# Reshaping a nanobody against an RNA recognition motif

A leucine in one of the target's strands sits amid the site, with a helix and loops nearby. The target is an RNA recognition motif domain-containing protein from *Candidatus* Cyanaurora vandensis.

Target: MSIRLYVGNLPEAVVRQELEDIFLPSDDIVSLKLITDRKTGKCRGFGFLTVTTDEAADQFIEKFNGHPFKEGSLRIELAQPKTVKPESLTPEVASATPAPTLAPRP

Starting nanobody: QVQLQESGGGLVQAGGSLRLSCAASERTSSFGKMGWFRQAPGREREFLAQILIKLGSTYYAESVKDRTTISRDNAKNTVYLEMNNLNADDTGIYFCAAQSIFYSSGDDDFPYWGQGTQVTVSS

Predicted complex (target, then binder):
Amino acid sequence: MSIRLYVGNLPEAVVRQELEDIFLPSDDIVSLKLITDRKTGKCRGFGFLTVTTDEAADQFIEKFNGHPFKEGSLRIELAQPKTVKPESLTPEVASATPAPTLAPRP
Amino acid sequence: QVQLQESGGGLVQAGGSLRLSCAASERTSSFGKMGWFRQAPGREREFLAQILIKLGSTYYAESVKDRTTISRDNAKNTVYLEMNNLNADDTGIYFCAAQSIFYSSGDDDFPYWGQGTQVTVSS
């Protein structure tokens, strides 16, 4: 099973590499999704970190909540329950939802 | 930086099987998910399968799910596609694709692509 965490207090100009430098050493990360404005591409101030276990979630909160980051500090807490199933983590969605659309951009 | 290299393509007899490999230049633990696509001549690129790297969860296109398996070997930084009971409609270029563990909500599902490997099914 997996646990979803809210990651907040991110500046608009946050660069993915900066978050990778903080989190990548951990083997417990399933994903980190940065929420961005579609028109500008800038961060909306938060993202979602999905980890593998409850123990991993507790460790991440203990280690990184309040961690200095840019001009403030990270806020990490358990995410609120979803109102609609995000596609990335639940296999049951694949059977009821169309397959991901291939974008011919390359 | 990120490079994906497919292998295992070639000529296969109808009714046979293929097993493709996708080697990543970085540890597969750097990706949130990896997947396989194919493109037949004159057609749109088509999704086949994906796997969530840490969890192992899989998702398949309905048209191929009964004869297709995606799997991972994290120790070898490799993801595999196996497809059985091939026919001429399976001829095409097969692509490995990936999404980083770290991604943005506005990104395409699979921003990283391999060069592709040709699979040709003969009767």
């Amino acid at each position: 099973m997996s646990i979803r965490l809210y990651v907040g207090n991110l500046p608009e100009a946050v660069v993915r590499q900066e978050l990778e430098d903080i989190f990548l050493p951990s083997d417990d990360i399933v994903s980190l999704k940065l929420i961005t404005d579609r028109k500008t591409g800038k961060c909306r101030g938060f993202g979602f970190l999905t980890v593998t276990t409850d123990e991993a979630a507790d460790q991440f909160i203990e280690k990184f909540n309040g961690h200095p980051f840019k001009e403030g500090s990270l806020r990490i807490e358990l995410a609120q329950p979803k109102t609609v199933k995000p596609e990335s983590l639940t296999p049951e969605v694949a059977s009821a939802t169309p397959a991901p659309t291939l974008a011919p951009r390359p | 930086q990120v490079q994906l290299q497919e292998s295992g393509g070639g000529l296969v007899q109808a009714g046979g099987s293929l097993r493709l490999s996708c080697a990543a230049s970085e540890r597969t633990s750097s990706f949130g998910k990896m997947g396989w696509f194919r493109q037949a001549p004159g057609r749109e690129r088509e999704f086949l399968a994906q796997i969530l790297i840490k969890l192992g969860s899989t998702y398949y296109a309905e048209s191929v799910k009964d004869r297709t398996t995606i799997s991972r070997d994290n120790a070898k930084n490799t993801v595999y596609l196996e497809m059985n009971n091939l026919n001429a409609d399976d001829t095409g270029i097969y692509f490995c694709a990936a999404q980083s563990i770290f991604y943005s909500s506005g990104d395409d599902d699979f921003p990283y692509w391999g060069q592709g490997t040709q699979v040709t099914v003969s009767s």

All structures and binding changes here are computed, not measured. Numbering runs sequentially along each chain. Each mutant is built from, and compared with, the best design so far: the incumbent.

## I101L

Q: What does I101L do to affinity for the target?

A: It raises predicted affinity, making this the incumbent. In CDR3, Ile101 touches target Ser31 and pairs backbones with target Leu32. Leucine keeps both and adds target Ile29 and Val30 as the pose shifts. Branching farther from the backbone may suit this strand.

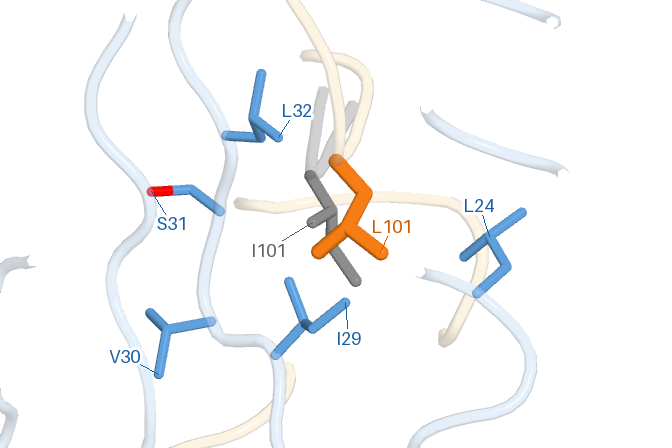
I101L by target Ile29 to Leu32, with old side chains gray, new ones orange and target residues blue. Only one of the repeated predictions is pictured each time, with dashes for its possible hydrogen bonds; the text goes by what most predictions agree on, which may be fewer bonds.

## L55I, L101I and S104D

Q: Do L55I, L101I and S104D render the binder less effective?

A: Yes, predicted binding is weaker. Binder Asp104 turns serine's hydrogen bond to target Arg16 into a salt bridge, but Ile55 and Ile101 both loosen their hold on target Val30. Reversing the earlier substitution probably contributes.

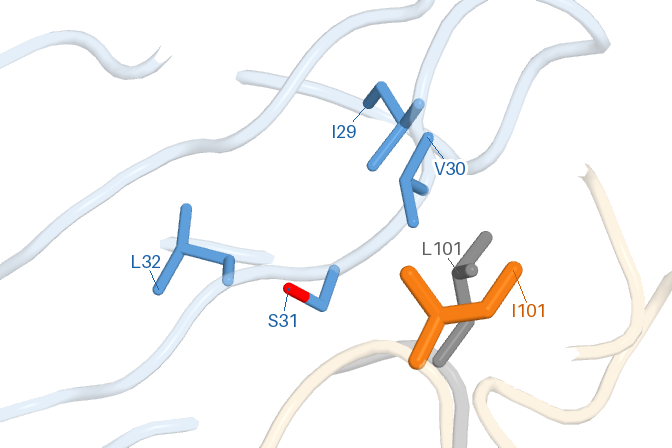
L101I beside target Ile29 to Leu32, with the old binder overlaid on the new pose.

## Q50R

Q: Does Q50R improve or worsen binding?

A: Neither; it looks neutral in the model, so the incumbent stays. CDR2's Gln50 has no steady contact, while arginine reaches target Val93, apparently to little benefit.

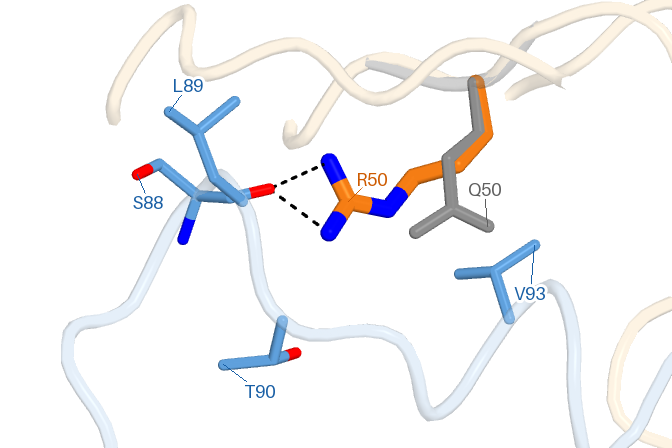
Q50R near target Val93, with the old binder overlaid on the new pose.

## F102Y, S105G and D109A

Q: How should F102Y, S105G and D109A affect complex formation?

A: It is predicted to be strongly disfavoured, and no reliable pose emerges. Binder Phe102 normally nestles among target Leu19, Phe23, Leu24, Ile29 and Leu32, where a hydroxyl may be unwelcome. Binder Ser105 normally hydrogen-bonds to target Thr36, while Asp109 has no steady partner. The three effects cannot be separated.

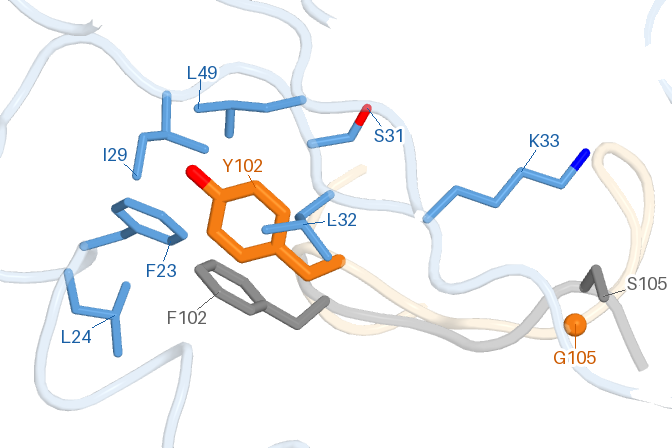
F102Y and S105G overlaid on the earlier pose, near target Phe23, Leu24 and Leu32.

## Y103V

Q: Should the Y103V mutant bind worse than the incumbent?

A: Yes, far worse by prediction. Valine preserves binder Tyr103's backbone hydrogen bonds to target Leu32 and Leu34, and still meets Lys33. However, it stops packing against Leu32, and binder Phe102 slips off target Ile29. The large ring seems to help seat the loop.

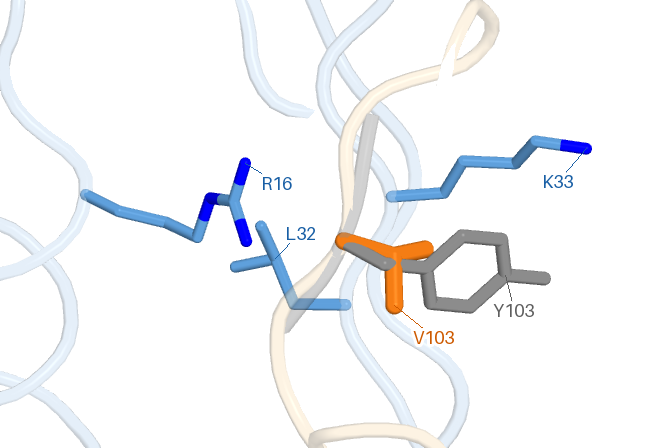
Y103V by target Arg16, Leu32 and Lys33, with the old binder overlaid on the new pose.

## G32L, L55Q and S105T

Q: What do G32L, L55Q and S105T do to affinity?

A: They sharply reduce predicted affinity, leaving the pose uncertain. Binder Gly32 and Leu55 both lie by target Val30, where glutamine would make a hydrophobic contact polar. Threonine might crowd Ser105's place by target Ile35 and Thr36. No single culprit is identifiable.

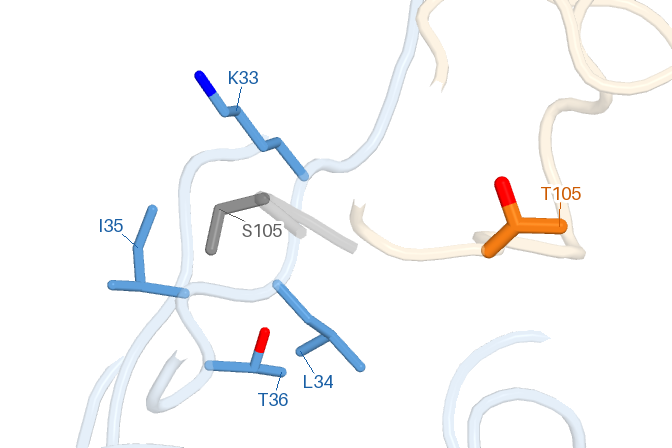
S105T overlaid on the earlier pose, beside target Lys33 to Thr36.

## F102R

Q: Does F102R make the binder less effective?

A: Yes, much less in the model, which cannot settle on a pose. This substitution isolates binder Phe102. Arginine would put a charge into the hydrophobic patch between the target's helix and strand, a likely reason for the loss.

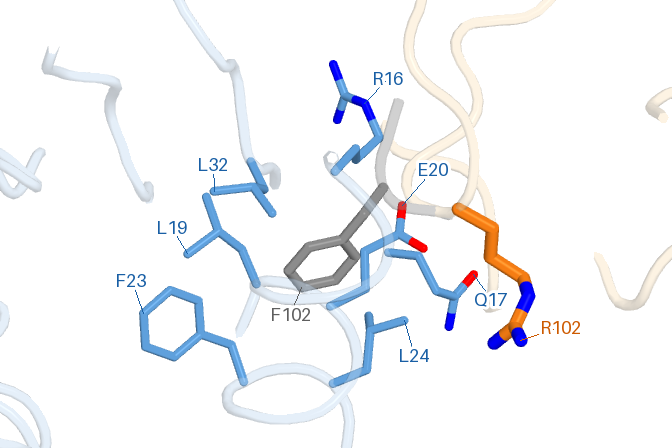
F102R among target Arg16, Leu19, Glu20, Phe23, Leu24 and Leu32.

## L55K, L101R and F102Y

Q: Do L55K, L101R and F102Y improve or worsen binding?

A: They greatly worsen predicted binding, with no dependable pose. Both binder leucines normally rest on target Val30, next to Phe102's patch. Two charges and a hydroxyl probably suit this greasy surface poorly, though their shares are unknown.

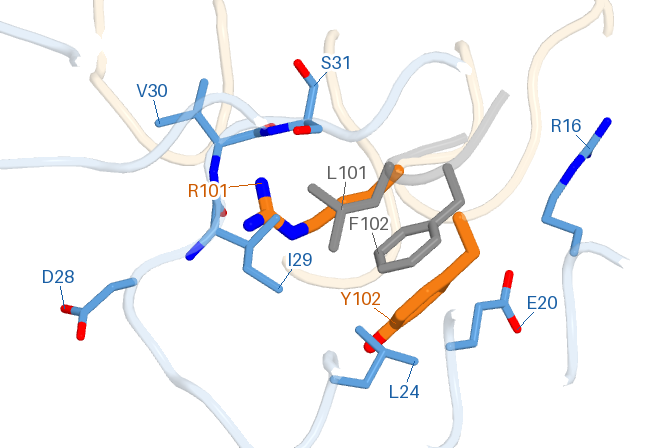
F102Y and L101R overlaid on the earlier pose, near target Leu24, Ile29 and Val30.

## S30R, G106E and D109E

Q: What outcome do S30R, G106E and D109E have for complex formation?

A: It is predicted to be favoured, and this mutant becomes the incumbent. The original residues make little or no contact. Now CDR1's Arg30 forms a salt bridge with target Glu20, and CDR3's Glu106 forms another with target Arg38. Binder Glu109 reaches target Pro91 and the Glu92 backbone. Matching charges around the rim plausibly helps, but the credit belongs to the set.

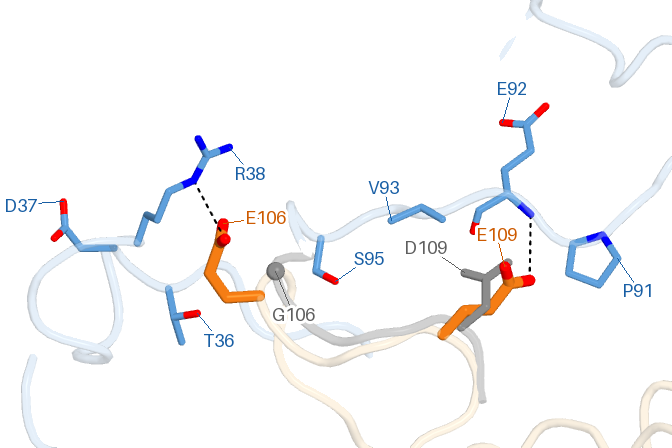
D109E and G106E near target Arg38, Pro91 and Glu92, with the old binder overlaid on the new pose.

## S105G

Q: Is the S105G mutant expected to bind worse than the incumbent?

A: Yes, worse. Binder Ser105 pairs backbones with target Leu34, touches Ile35 and hydrogen-bonds to Thr36. Glycine loses all this, perhaps through added flexibility as well as the missing hydroxyl. New salt bridges from binder Asp107 to target Lys33 and Lys82 do not make up the difference.

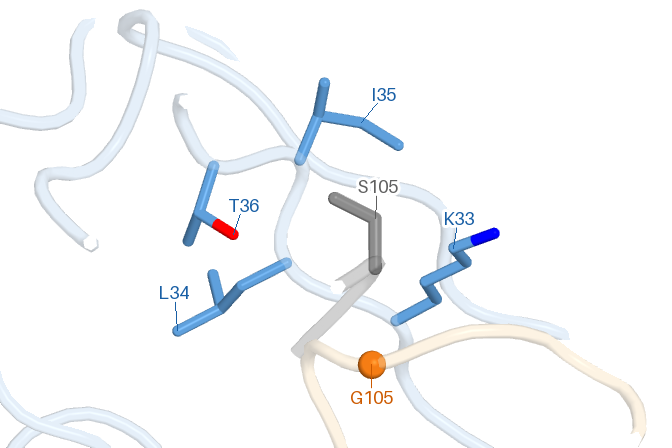
S105G beside target Lys33 to Thr36.

## G32A, F102A and F110I

Q: What happens to affinity with G32A, F102A and F110I?

A: Predicted affinity falls steeply, and no convincing pose remains. Binder Gly32 only grazes target Val30, and Phe110 has no steady contact. Removing Phe102's ring from its hydrophobic patch is the likeliest cause, though it is not isolated here.

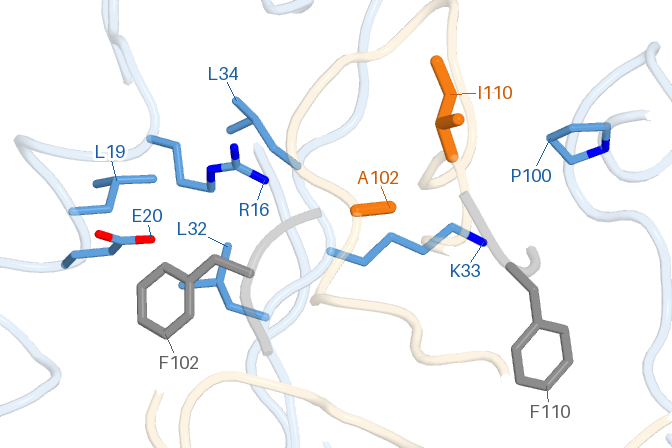
F102A and F110I overlaid on the earlier pose, with target Leu19, Leu32 and Pro100.

## G32Y

Q: Does G32Y render the binder less effective?

A: No, it is predicted to bind better and becomes the incumbent. Where CDR1's glycine merely brushes target Val30, tyrosine lies against both Val30 and Ser31. The ring probably fills spare room beside the strand, outweighing peripheral contacts lost as the pose shifts.

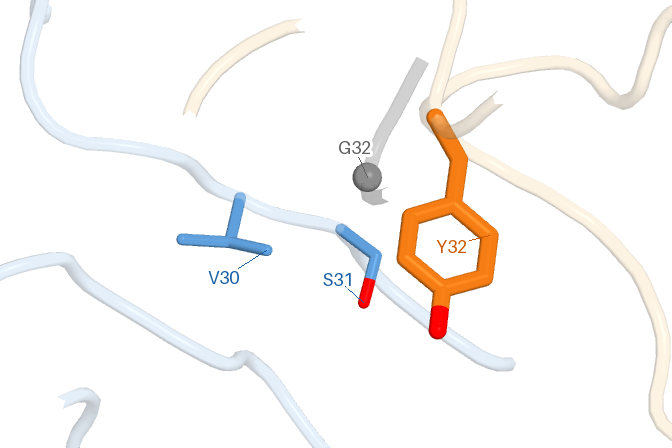
G32Y beside target Val30 and Ser31.

## Y59F

Q: Does Y59F help or hurt binding?

A: Neither, by prediction, so it is not kept. CDR2's Tyr59 only skims target Pro98, and phenylalanine has no steady contact. The hydroxyl seems dispensable.

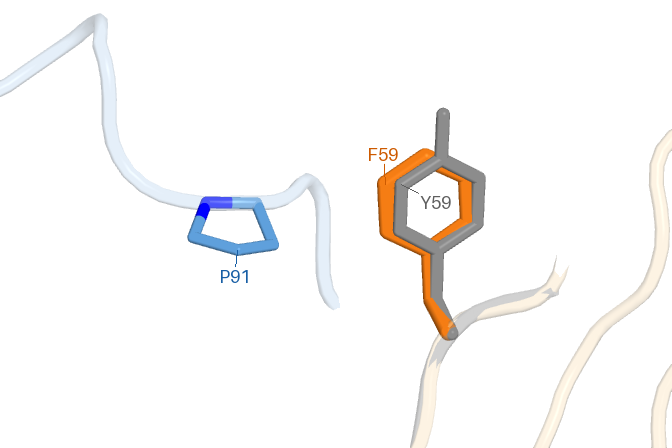
Y59F near target Pro91, with the old binder overlaid on the new pose.

## L101M

Q: How should L101M affect complex formation?

A: It is predicted to be essentially unaffected, and leucine stays. Methionine keeps target Ile29 and the backbone bond to Leu32 but gives up Val30 and Ser31. Binder Ser105 also loses a hydrogen bond to target Thr36. The contacts do not explain the tie.

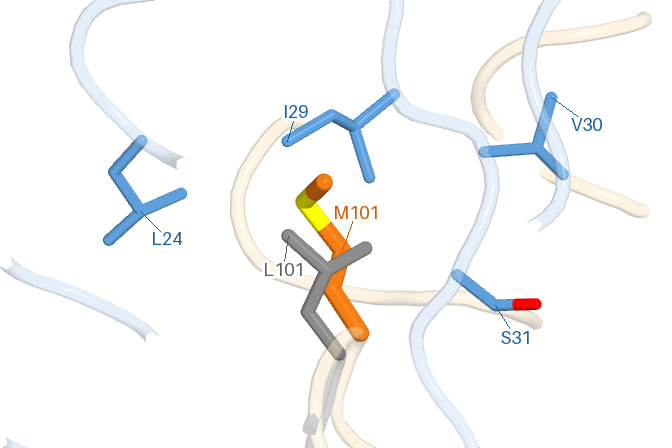
L101M beside target Leu24, Ile29, Val30 and Ser31.

## Y103G

Q: Should the Y103G mutant bind worse than the incumbent?

A: Yes, it is expected to be far worse. The backbone bonds to target Leu32 and Leu34 survive, but packing against Leu32 and Lys33 disappears. As with valine, strand pairing alone appears insufficient.

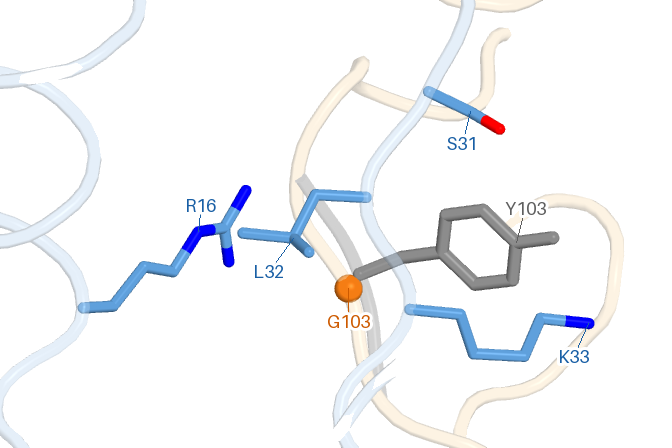
Y103G near target Arg16, Ser31, Leu32 and Lys33.

## K54T, Y103E and S105F

Q: What do K54T, Y103E and S105F do to affinity?

A: They lower predicted affinity drastically, and the pose is unresolved. Threonine cannot reproduce binder Lys54's salt bridge to target Asp27, glutamate removes Tyr103's ring, and phenylalanine puts bulk in Ser105's polar niche. Any of these could contribute.

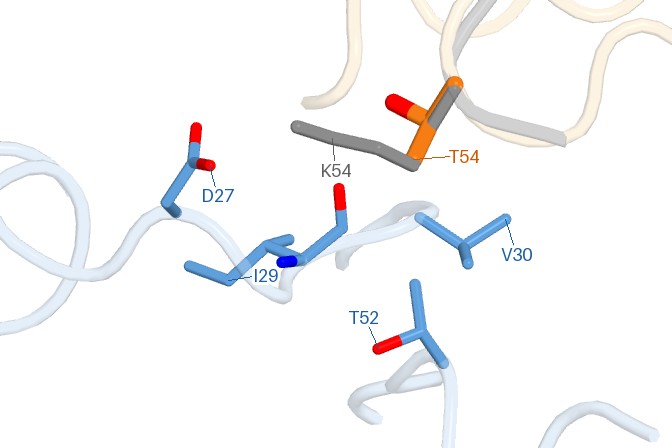
K54T overlaid on the earlier pose, near target Asp27, Ile29, Val30 and Thr52.

## What this target wants

The best design carries S30R, G32Y, I101L, G106E and D109E. Its predicted binding is far better than the starting nanobody's, with a confidently modelled interface.

Final nanobody: QVQLQESGGGLVQAGGSLRLSCAASERTSRFYKMGWFRQAPGREREFLAQILIKLGSTYYAESVKDRTTISRDNAKNTVYLEMNNLNADDTGIYFCAAQSLFYSSEDDEFPYWGQGTQVTVSS

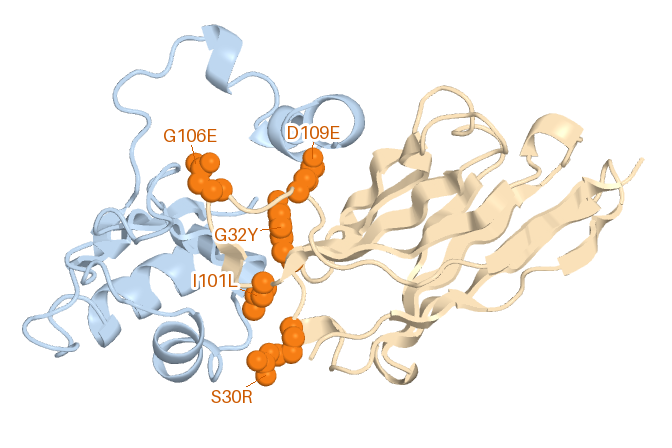
The final complex, with the target pale blue, the binder pale orange and substituted side chains as orange spheres.

The predictions favour a CDR3 that pairs backbones with target Leu32 and Leu34. On the binder, that means leucine or methionine at 101, phenylalanine at 102 in the hydrophobic patch, tyrosine at 103 over the strand, and serine at 105 by target Thr36. Binder Tyr32 and Leu55 cover target Val30.

Around the rim, the favoured design pairs binder Arg30, Lys54 and Glu106 with target Glu20, Asp27 and Arg38 respectively, though none is tested alone. Glu109's contacts do not persist in the final model, and the substitutions at binder positions 50 and 59 make little difference.

The predictions argue against charge at binder position 102, small side chains at 103 and glycine at 105. Every mutant that replaces Phe102 or Tyr103 is predicted to bind far worse.